A phenylalanine on a helix near the C-terminus lies at the heart of this site, with an exposed strand to one side and more hydrophobic helix surface to the other. It belongs to the target, a predicted Fe-Mo cluster-binding protein of the NifX family from Eubacteriales. The binder is a 122-residue nanobody, numbered sequentially and not by an antibody scheme.

Target sequence: MDDGFKIAVASSDGVVINKHFGKSRVFRIYSVDEDERVHFEEVRHVTPVCEGGEHDEDRLDQNLQELSDCRYLLVARIGSEAYLRAEHYGIESYELPGLIDESIDRLIKFIKIQNLFTKKG

Starting nanobody: QVQLVESGGGLVQAGGSLRLSCAASGSDFIILLMGWYRQAPGKQRELVAVINLDRETVYADSVEGRSTISSDNAKNTVYLQLSSLKPEDTAVYYCNAFVTPRSRPGRLFEYWGQGTQVTVSS

A model of the two together, with the target as the first chain:
Amino acid sequence: MDDGFKIAVASSDGVVINKHFGKSRVFRIYSVDEDERVHFEEVRHVTPVCEGGEHDEDRLDQNLQELSDCRYLLVARIGSEAYLRAEHYGIESYELPGLIDESIDRLIKFIKIQNLFTKKG
Amino acid sequence: QVQLVESGGGLVQAGGSLRLSCAASGSDFIILLMGWYRQAPGKQRELVAVINLDRETVYADSVEGRSTISSDNAKNTVYLQLSSLKPEDTAVYYCNAFVTPRSRPGRLFEYWGQGTQVTVSS
Repeated sequence: MDDGFKIAVASSDGVVINKHFGKSRVFRIYSVDEDERVHFEEVRHVTPVCEGGEHDEDRLDQNLQELSDCRYLLVARIGSEAYLRAEHYGIESYELPGLIDESIDRLIKFIKIQNLFTKKG
Repeated sequence: QVQLVESGGGLVQAGGSLRLSCAASGSDFIILLMGWYRQAPGKQRELVAVINLDRETVYADSVEGRSTISSDNAKNTVYLQLSSLKPEDTAVYYCNAFVTPRSRPGRLFEYWGQGTQVTVSS
């Protein structure tokens, strides 16, 4: 029932989700197609929100704009302000530390079940 | 940590009924989704029924009209009433839950129970 979507993942090593959103220098982008197959797409480089220059809020918006094509954001931690701001960009954030593959599979299962309750047209 | 414990399985004759229970224990969590899966020998685990926070329910086609999932939030317990049981319903039934901590609602955890055997004789 879902079209394809993208997931941004805060990972320093491409194996585990291990970074706080505000301290991430990279985000790994995965796509999930209609058959629920997961594909790694690219790495996106950012200046960390917490280590950037002045005006952390400007950096927050810049990084979220960079991720605005993603429907989901998986991180080890995210602060309340960043969480709410991500929602403005249409990004649902989840704190799912651990192996990337397992965390993505858990999210996909959760989304799939949630979609069973949604009636369309 | 959340722990799920199933009960209510057993041997029943075709046409009979069983009520399965799944009690969730642990501290400081919100159950987002809770439900039942089953796995017959040699088959893949399949969804049976699921209930969400708003008490909305979804059933697999194979049990629709013959099953009811309900919740007792005071006991953190979900029930699956199975009726008009058929030999094809023989399986291990597993409780499953997605939860989030009350203190940190951005986290998503999945838990499974140990399973309870349902055997329907003809």

That phenylalanine is the target's Phe110, and the binder surrounds it with Leu32 and Leu33 of CDR1 and Phe98 and Leu108 of CDR3. CDR2 covers the target's Ile113, Leu116 and Phe117, while CDR3 also reaches Glu95 on the target strand and Arg106 and Lys109 on the helix.

All structures and outcomes here are computed predictions of the interface, not measurements. Each design makes changes to the binder and is compared with the template, the best sequence up to that point.

## Design 1: R107K+E110F

R107K+E110F ranks far lower than the starting template. The binder's Lys107 lies against target Glu95 much as arginine did. At binder position 110, however, glutamate rested on target Arg106 and Lys109 and formed a salt bridge with the latter, whereas phenylalanine finds no lasting partner. Removing an acid from this basic patch is the likelier cause, although the two changes are not separated.

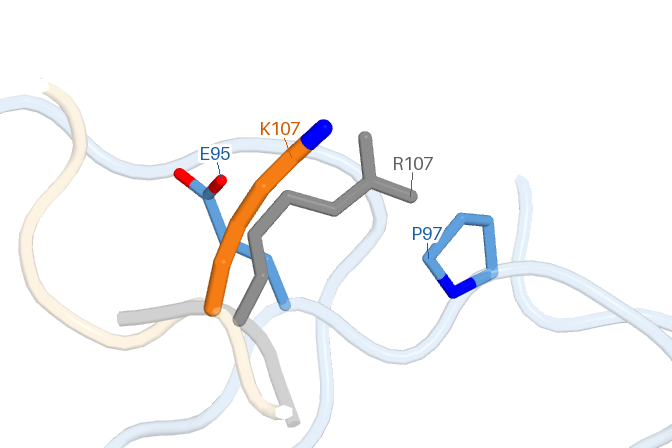
R107K beside target Glu95 and Pro97, with the old side chain in gray, the new one in orange and target residues in blue. These views use one predicted model apiece and draw its polar contacts as dashes; a bond that most other predictions lack is treated as absent in the text.

## Design 2: N96Q+R107E

N96Q+R107E ranks level with the template and is not kept. The binder's Glu107 gains a salt bridge to target Arg77 but sits near the like charge of target Glu95. Binder Arg104 loses its hydrogen bond to the backbone of target Ile78, and Gln96 gives up asparagine's faint contact with target Lys109. Gains and losses may simply cancel.

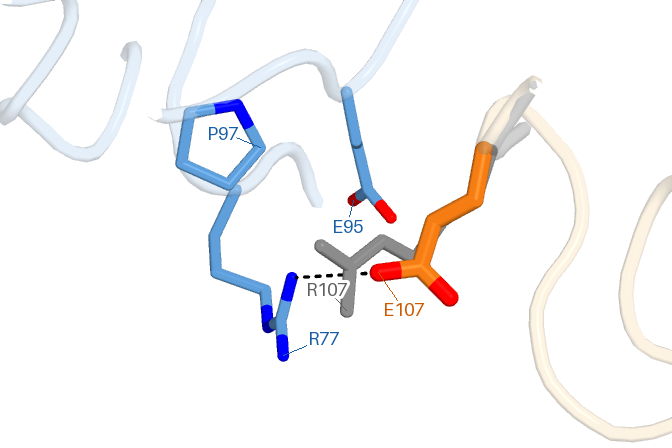
R107E with target Arg77, Glu95 and Pro97.

## Design 3: V58W+V99T

V58W+V99T ranks higher and becomes the template. In CDR2, valine touched target Leu116 and Phe117, while the larger tryptophan lies against Leu116 and Lys120. Binder position 99 has no stable target contact before or after, and binder Glu110 slips off target Arg106. An indole ring could suit the leucine and the lysine's aliphatic stem, but the gain belongs to the pair.

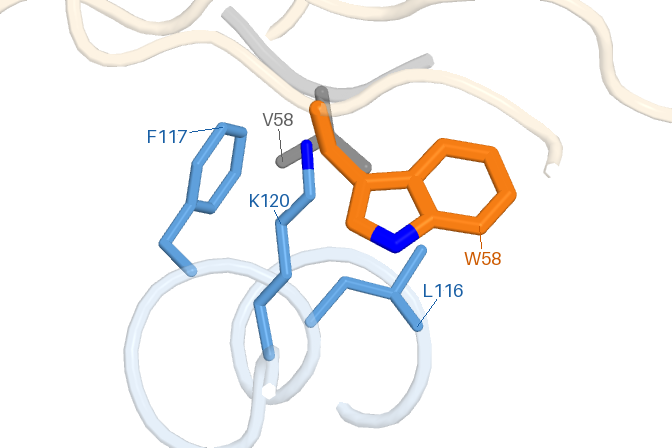
V58W with target Leu116, Phe117 and Lys120.

## Design 4: L32I+R107M

With L32I+R107M, the design ranks lower. The binder's Ile32 still meets target Phe110. Its Met107 touches target Glu95 and Pro97 but cannot form the salt bridge that arginine makes with Glu95 in this template. The lost charge pair may matter, as may the altered branching at position 32.

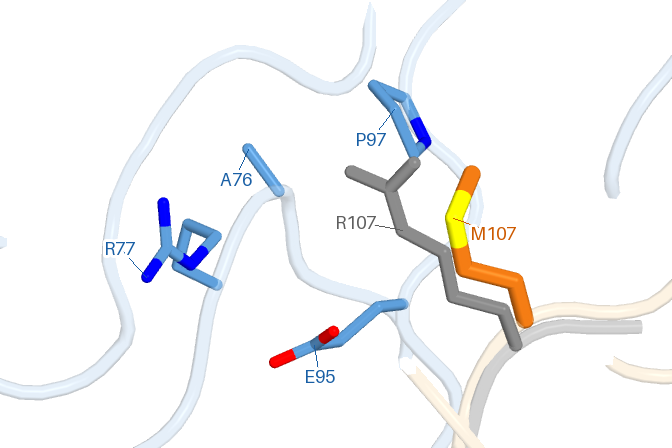
R107M among target Ala76, Arg77, Glu95 and Pro97.

## Design 5: W58Q+Y59E

W58Q+Y59E ranks lower than the template. Binder Gln58 keeps tryptophan's contacts with target Leu116 and Lys120 and adds Phe117, while binder Glu59 loses tyrosine's marginal contact with Lys120. A polar amide may be a poor cover for this largely hydrophobic surface, though the loss of the tyrosine could also be responsible.

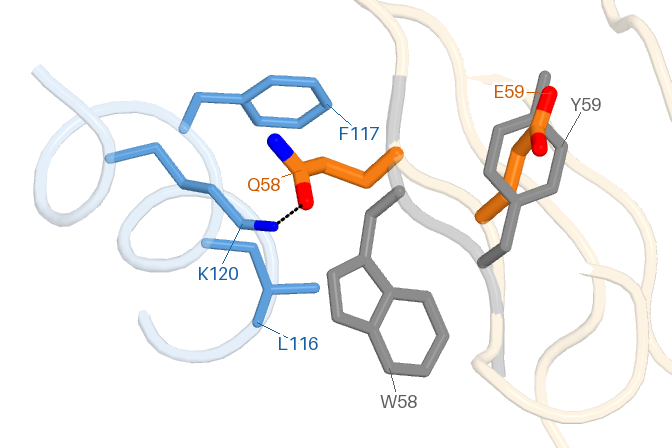
W58Q+Y59E near target Leu116, Phe117 and Lys120.

## Design 6: G106A

The single change G106A ranks higher and is carried forward. The binder's glycine made only a backbone-to-backbone hydrogen bond with target Glu95. Alanine preserves that bond and sets its methyl group against target Tyr83 and Glu95, while binder Glu110 gains a salt bridge to target Arg106. The methyl probably fills a small gap, and it may also stiffen the loop where it meets the strand.

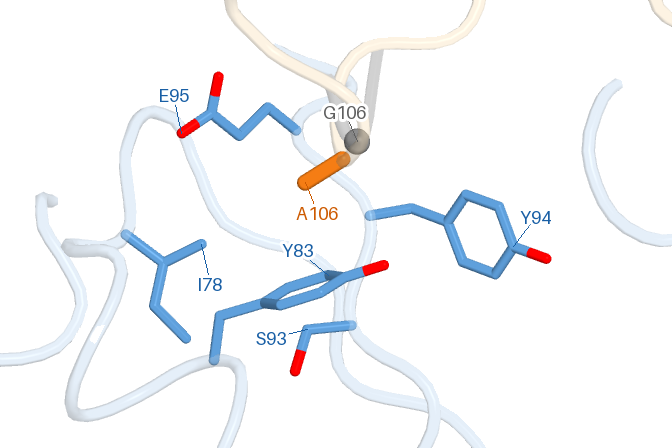
G106A with target Ile78, Tyr83, Ser93, Tyr94 and Glu95.

## Design 7: I51L+L108D

I51L+L108D ranks lower. Binder position 51 only grazes target Phe117 with either side chain. Binder Leu108, by contrast, sat against target Tyr94 and Phe110, and aspartate leaves both rings, merely brushing Glu95, Leu96 and Arg106.

The binder's CDR3 also rearranges: Pro105 takes over Ala106's side-chain contacts, and Arg104 loses its bond to target Ile78. A short, charged residue seems ill suited to this aromatic hollow.

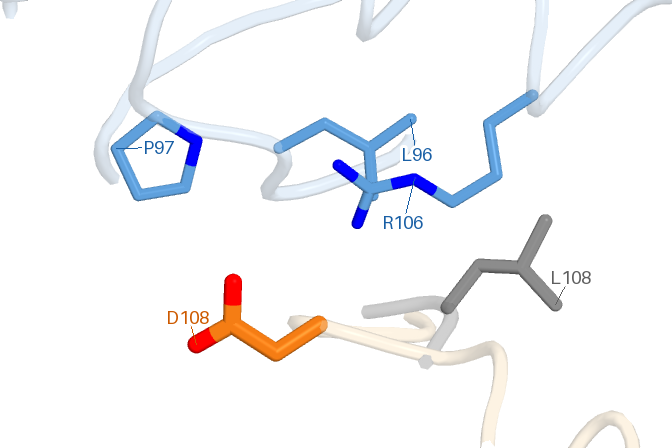
L108D with target Leu96, Pro97 and Arg106, the old binder laid onto the new pose.

## Design 8: F98V+L108I

The pair F98V+L108I ranks lower than the template. The binder's Phe98 spanned target Arg106, Lys109 and Phe110, but valine reaches only Phe110, and binder Glu110 loses its salt bridge to Arg106 and its packing against Lys109. Binder Ile108 keeps leucine's contacts and adds target Leu96. A new salt bridge between binder Glu64 and target Lys120 does not make up the difference, and the lost contacts point toward the missing ring.

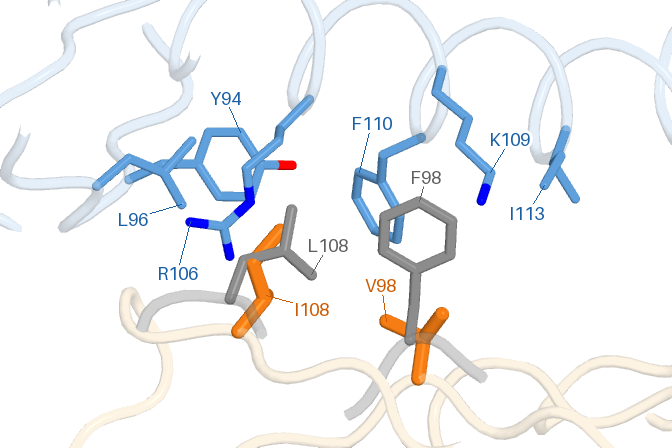
F98V+L108I with target Tyr94, Leu96, Arg106, Lys109, Phe110 and Ile113.

## Design 9: P101L+F109N

P101L+F109N ranks higher and supplies the next template. Neither binder position holds a stable contact with the target, before or after. Nearby, however, binder Leu108 gains a backbone-to-backbone hydrogen bond with target Glu95 and a contact with target Leu96. The effect appears indirect, perhaps because CDR3 settles more closely along the strand, and it cannot be assigned to either change alone.

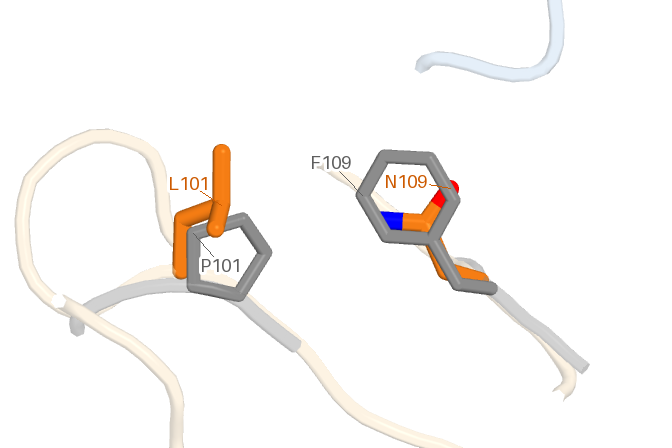
P101L+F109N, with no target residue near enough to be drawn.

## Design 10: W58V+A106G

W58V+A106G, which restores two starting residues, ranks far lower. Binder Val58 touches target Leu116 and Phe117, where tryptophan touched only Leu116 in this template. Binder Gly106 retains its backbone bond to target Glu95 but loses the methyl's packing against Tyr83 and Glu95, and binder Leu108 loses its own backbone bond. Although binder Thr57 gains a hydrogen bond to target Lys120, the looser hold on the strand offers a plausible explanation.

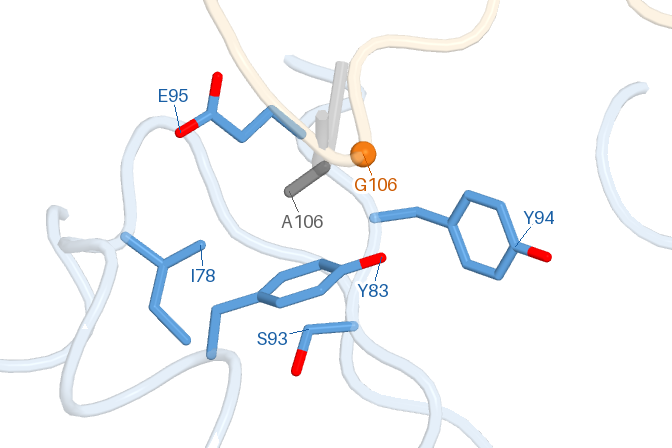
A106G beside target Ile78, Tyr83, Ser93, Tyr94 and Glu95.

## Design 11: T57F+F98V

With T57F+F98V, the design ranks lower. Binder position 57 remains peripheral, its phenylalanine just skimming target Phe117. Binder Val98 again retains only target Phe110, and binder Glu110 again loses its bridge to target Arg106 and its packing on Lys109. Binder Leu108 trades its backbone bond with target Glu95 for one to target Arg106. The recurring losses suggest that the ring at 98 supports its neighbors.

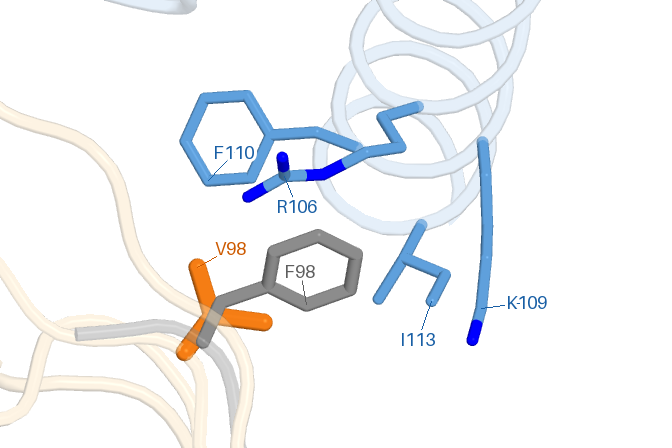
F98V facing target Arg106, Lys109, Phe110 and Ile113.

## Design 12: F98L

F98L on its own ranks far lower. Like valine, the binder's leucine contacts target Phe110 but not Arg106 or Lys109. Binder Glu110's bridge to target Arg106 disappears, as does binder Leu108's backbone bond to target Glu95. Hydrophobicity alone seems insufficient here, probably because it takes a broad ring to cover Phe110 and both basic side chains. The contacts do not explain why this drop exceeds those of the valine designs.

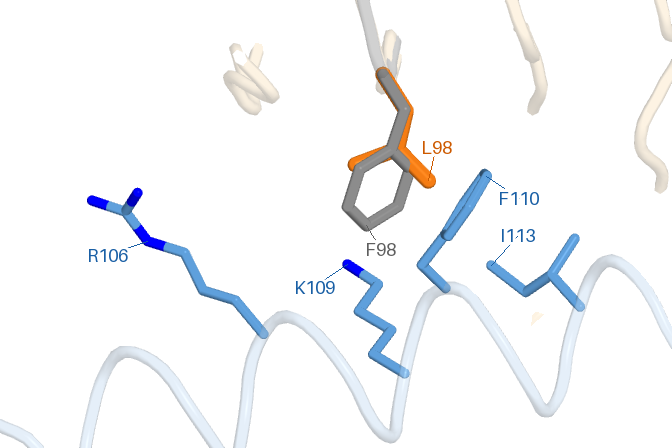
F98L with target Arg106, Lys109, Phe110 and Ile113.

## Design 13: I51Y

I51Y leaves the ranking essentially unchanged, and the template stands. The binder's tyrosine, like isoleucine, makes only glancing contact with target Phe117, although binder Trp58 now reaches that ring too. Position 51 seems too marginal to the interface for extra bulk to help.

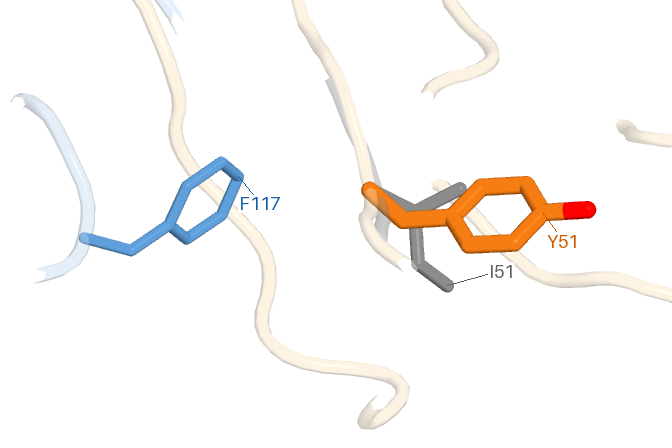
I51Y near target Phe117.

## Design 14: W58V

W58V alone ranks about even with the template, so tryptophan stays. Binder Val58 keeps the contact with target Leu116 and adds Phe117, and either hydrophobic residue appears adequate in this background. This implicates A106G in the large drop of design 10, and it cautions against crediting tryptophan alone for design 3.

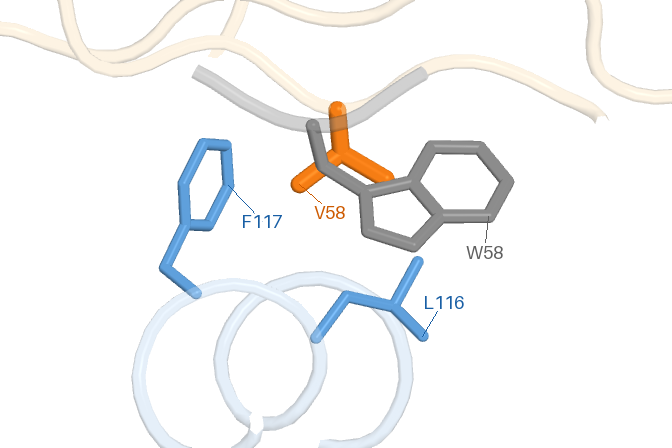
W58V against target Leu116 and Phe117.

## Design 15: E56R+W58V

E56R+W58V ranks much the same as the template and is not adopted. Binder Val58 behaves as before, and binder Arg56 rests on target Phe117 just as glutamate did. Since reversing the charge makes little difference, that contact probably relies on the side chain's aliphatic portion.

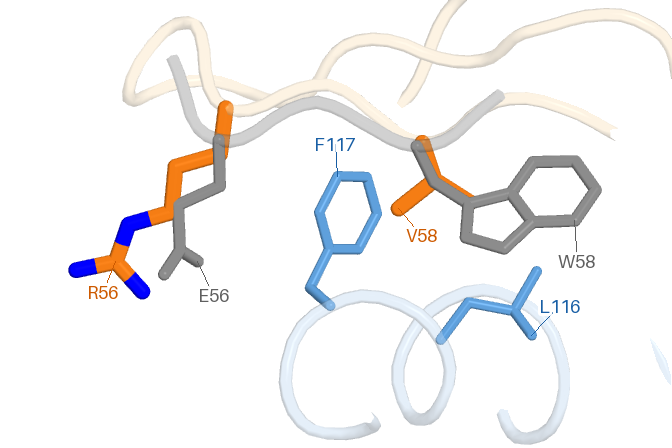
E56R+W58V with target Leu116 and Phe117.

## Design 16: L32F+L108F

L32F+L108F ranks lower. Binder Phe32 still touches target Phe110, and binder Phe108 keeps leucine's contacts with target Tyr94, Leu96 and Phe110, along with the backbone bond to Glu95. The one loss is between binder Phe98 and target Arg106. Two added rings may crowd this area, though the contacts say little about which is responsible.

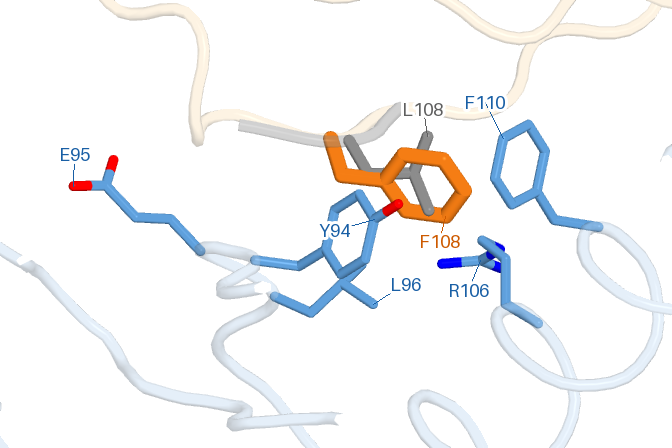
L108F among target Tyr94, Glu95, Leu96, Arg106 and Phe110.

## Design 17: L33F+L108F

The combination L33F+L108F ranks lower than the template. Both binder rings reach further than the leucines did, Phe33 adding target Gln114 and Phe108 adding target Arg106 and Leu107. Despite some new hydrogen bonds elsewhere, binder Val50 leaves target Ile113, and binder Phe98 and Glu110 lose their packing and salt bridge, respectively, with target Arg106. The extra bulk seems to displace useful neighbors.

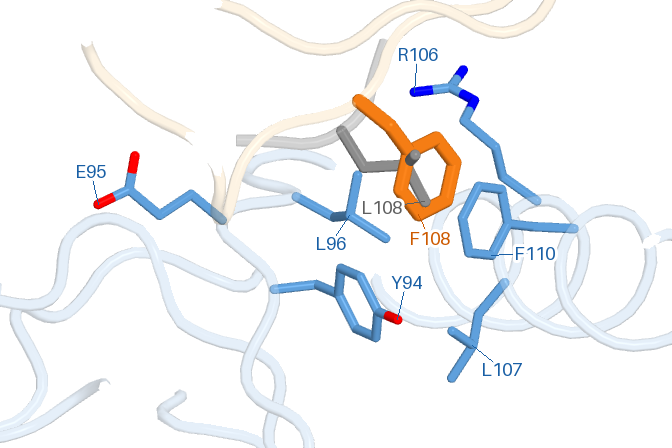
L108F with target Tyr94, Glu95, Leu96, Arg106, Leu107 and Phe110.

## Design 18: W58V+R102P

W58V+R102P ranks on a par with the template and is not retained. Binder Val58 once more covers target Leu116 and Phe117, and binder position 102 has no lasting target contact as arginine or proline. Binder Arg104 loses its bond to the backbone of target Ile78, as in design 2, suggesting that this bond is dispensable.

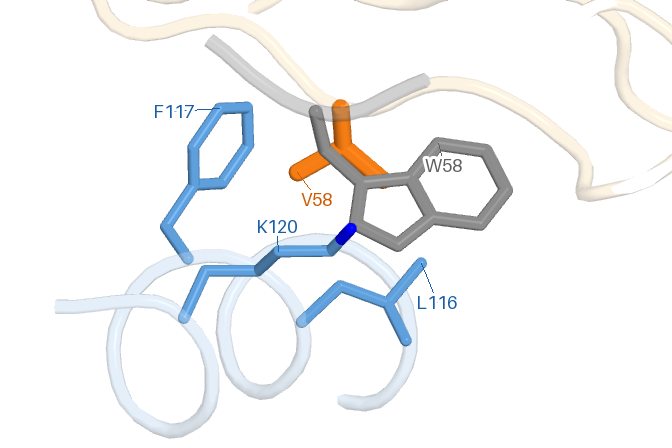
W58V near target Leu116, Phe117 and Lys120.

## What the target asks of a binder

The best sequence is design 9, which carries V58W+V99T+P101L+G106A+F109N. It ranks far higher than the starting nanobody, and its interface is predicted with confidence.

Final nanobody: QVQLVESGGGLVQAGGSLRLSCAASGSDFIILLMGWYRQAPGKQRELVAVINLDRETWYADSVEGRSTISSDNAKNTVYLQLSSLKPEDTAVYYCNAFTTLRSRPARLNEYWGQGTQVTVSS

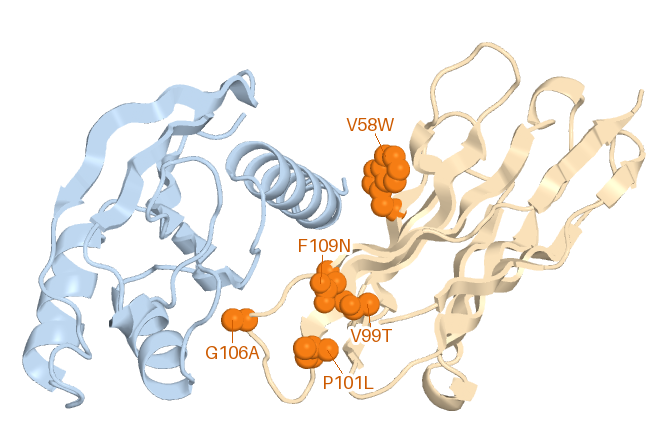
The whole final complex, with the target in pale blue, the binder in pale orange and side chains that differ from the start as orange spheres.

The predictions favor a closely fitted hydrophobic cover over target Phe110. Binder position 98 is best left as phenylalanine, spanning that ring and target Arg106 and Lys109, with binder Glu110 alongside to pair with both charges. Leucines at binder positions 32, 33 and 108 complete the cover. Every design that replaces one ranks lower, although always with a second change present.

Along the target strand, the predictions favor backbone hydrogen bonds from binder positions 106 and 108 to Glu95, with alanine at 106 adding a methyl against target Tyr83. Binder Arg104 and Arg107 both pair with Glu95 in the final model, though the need for a positive charge at 107 is unproven. Binder Thr99, Leu101 and Asn109 come from paired changes and presumably act indirectly, if at all.

CDR2 is more permissive: binder position 58 accepts tryptophan or valine against target Leu116, and positions 51 and 56 tolerate quite different side chains. The predictions argue against a smaller aliphatic residue at binder position 98 or glycine at 106 and, less directly, against losing the acid at 110, placing an acid at 108, or crowding more rings around the target's Phe110.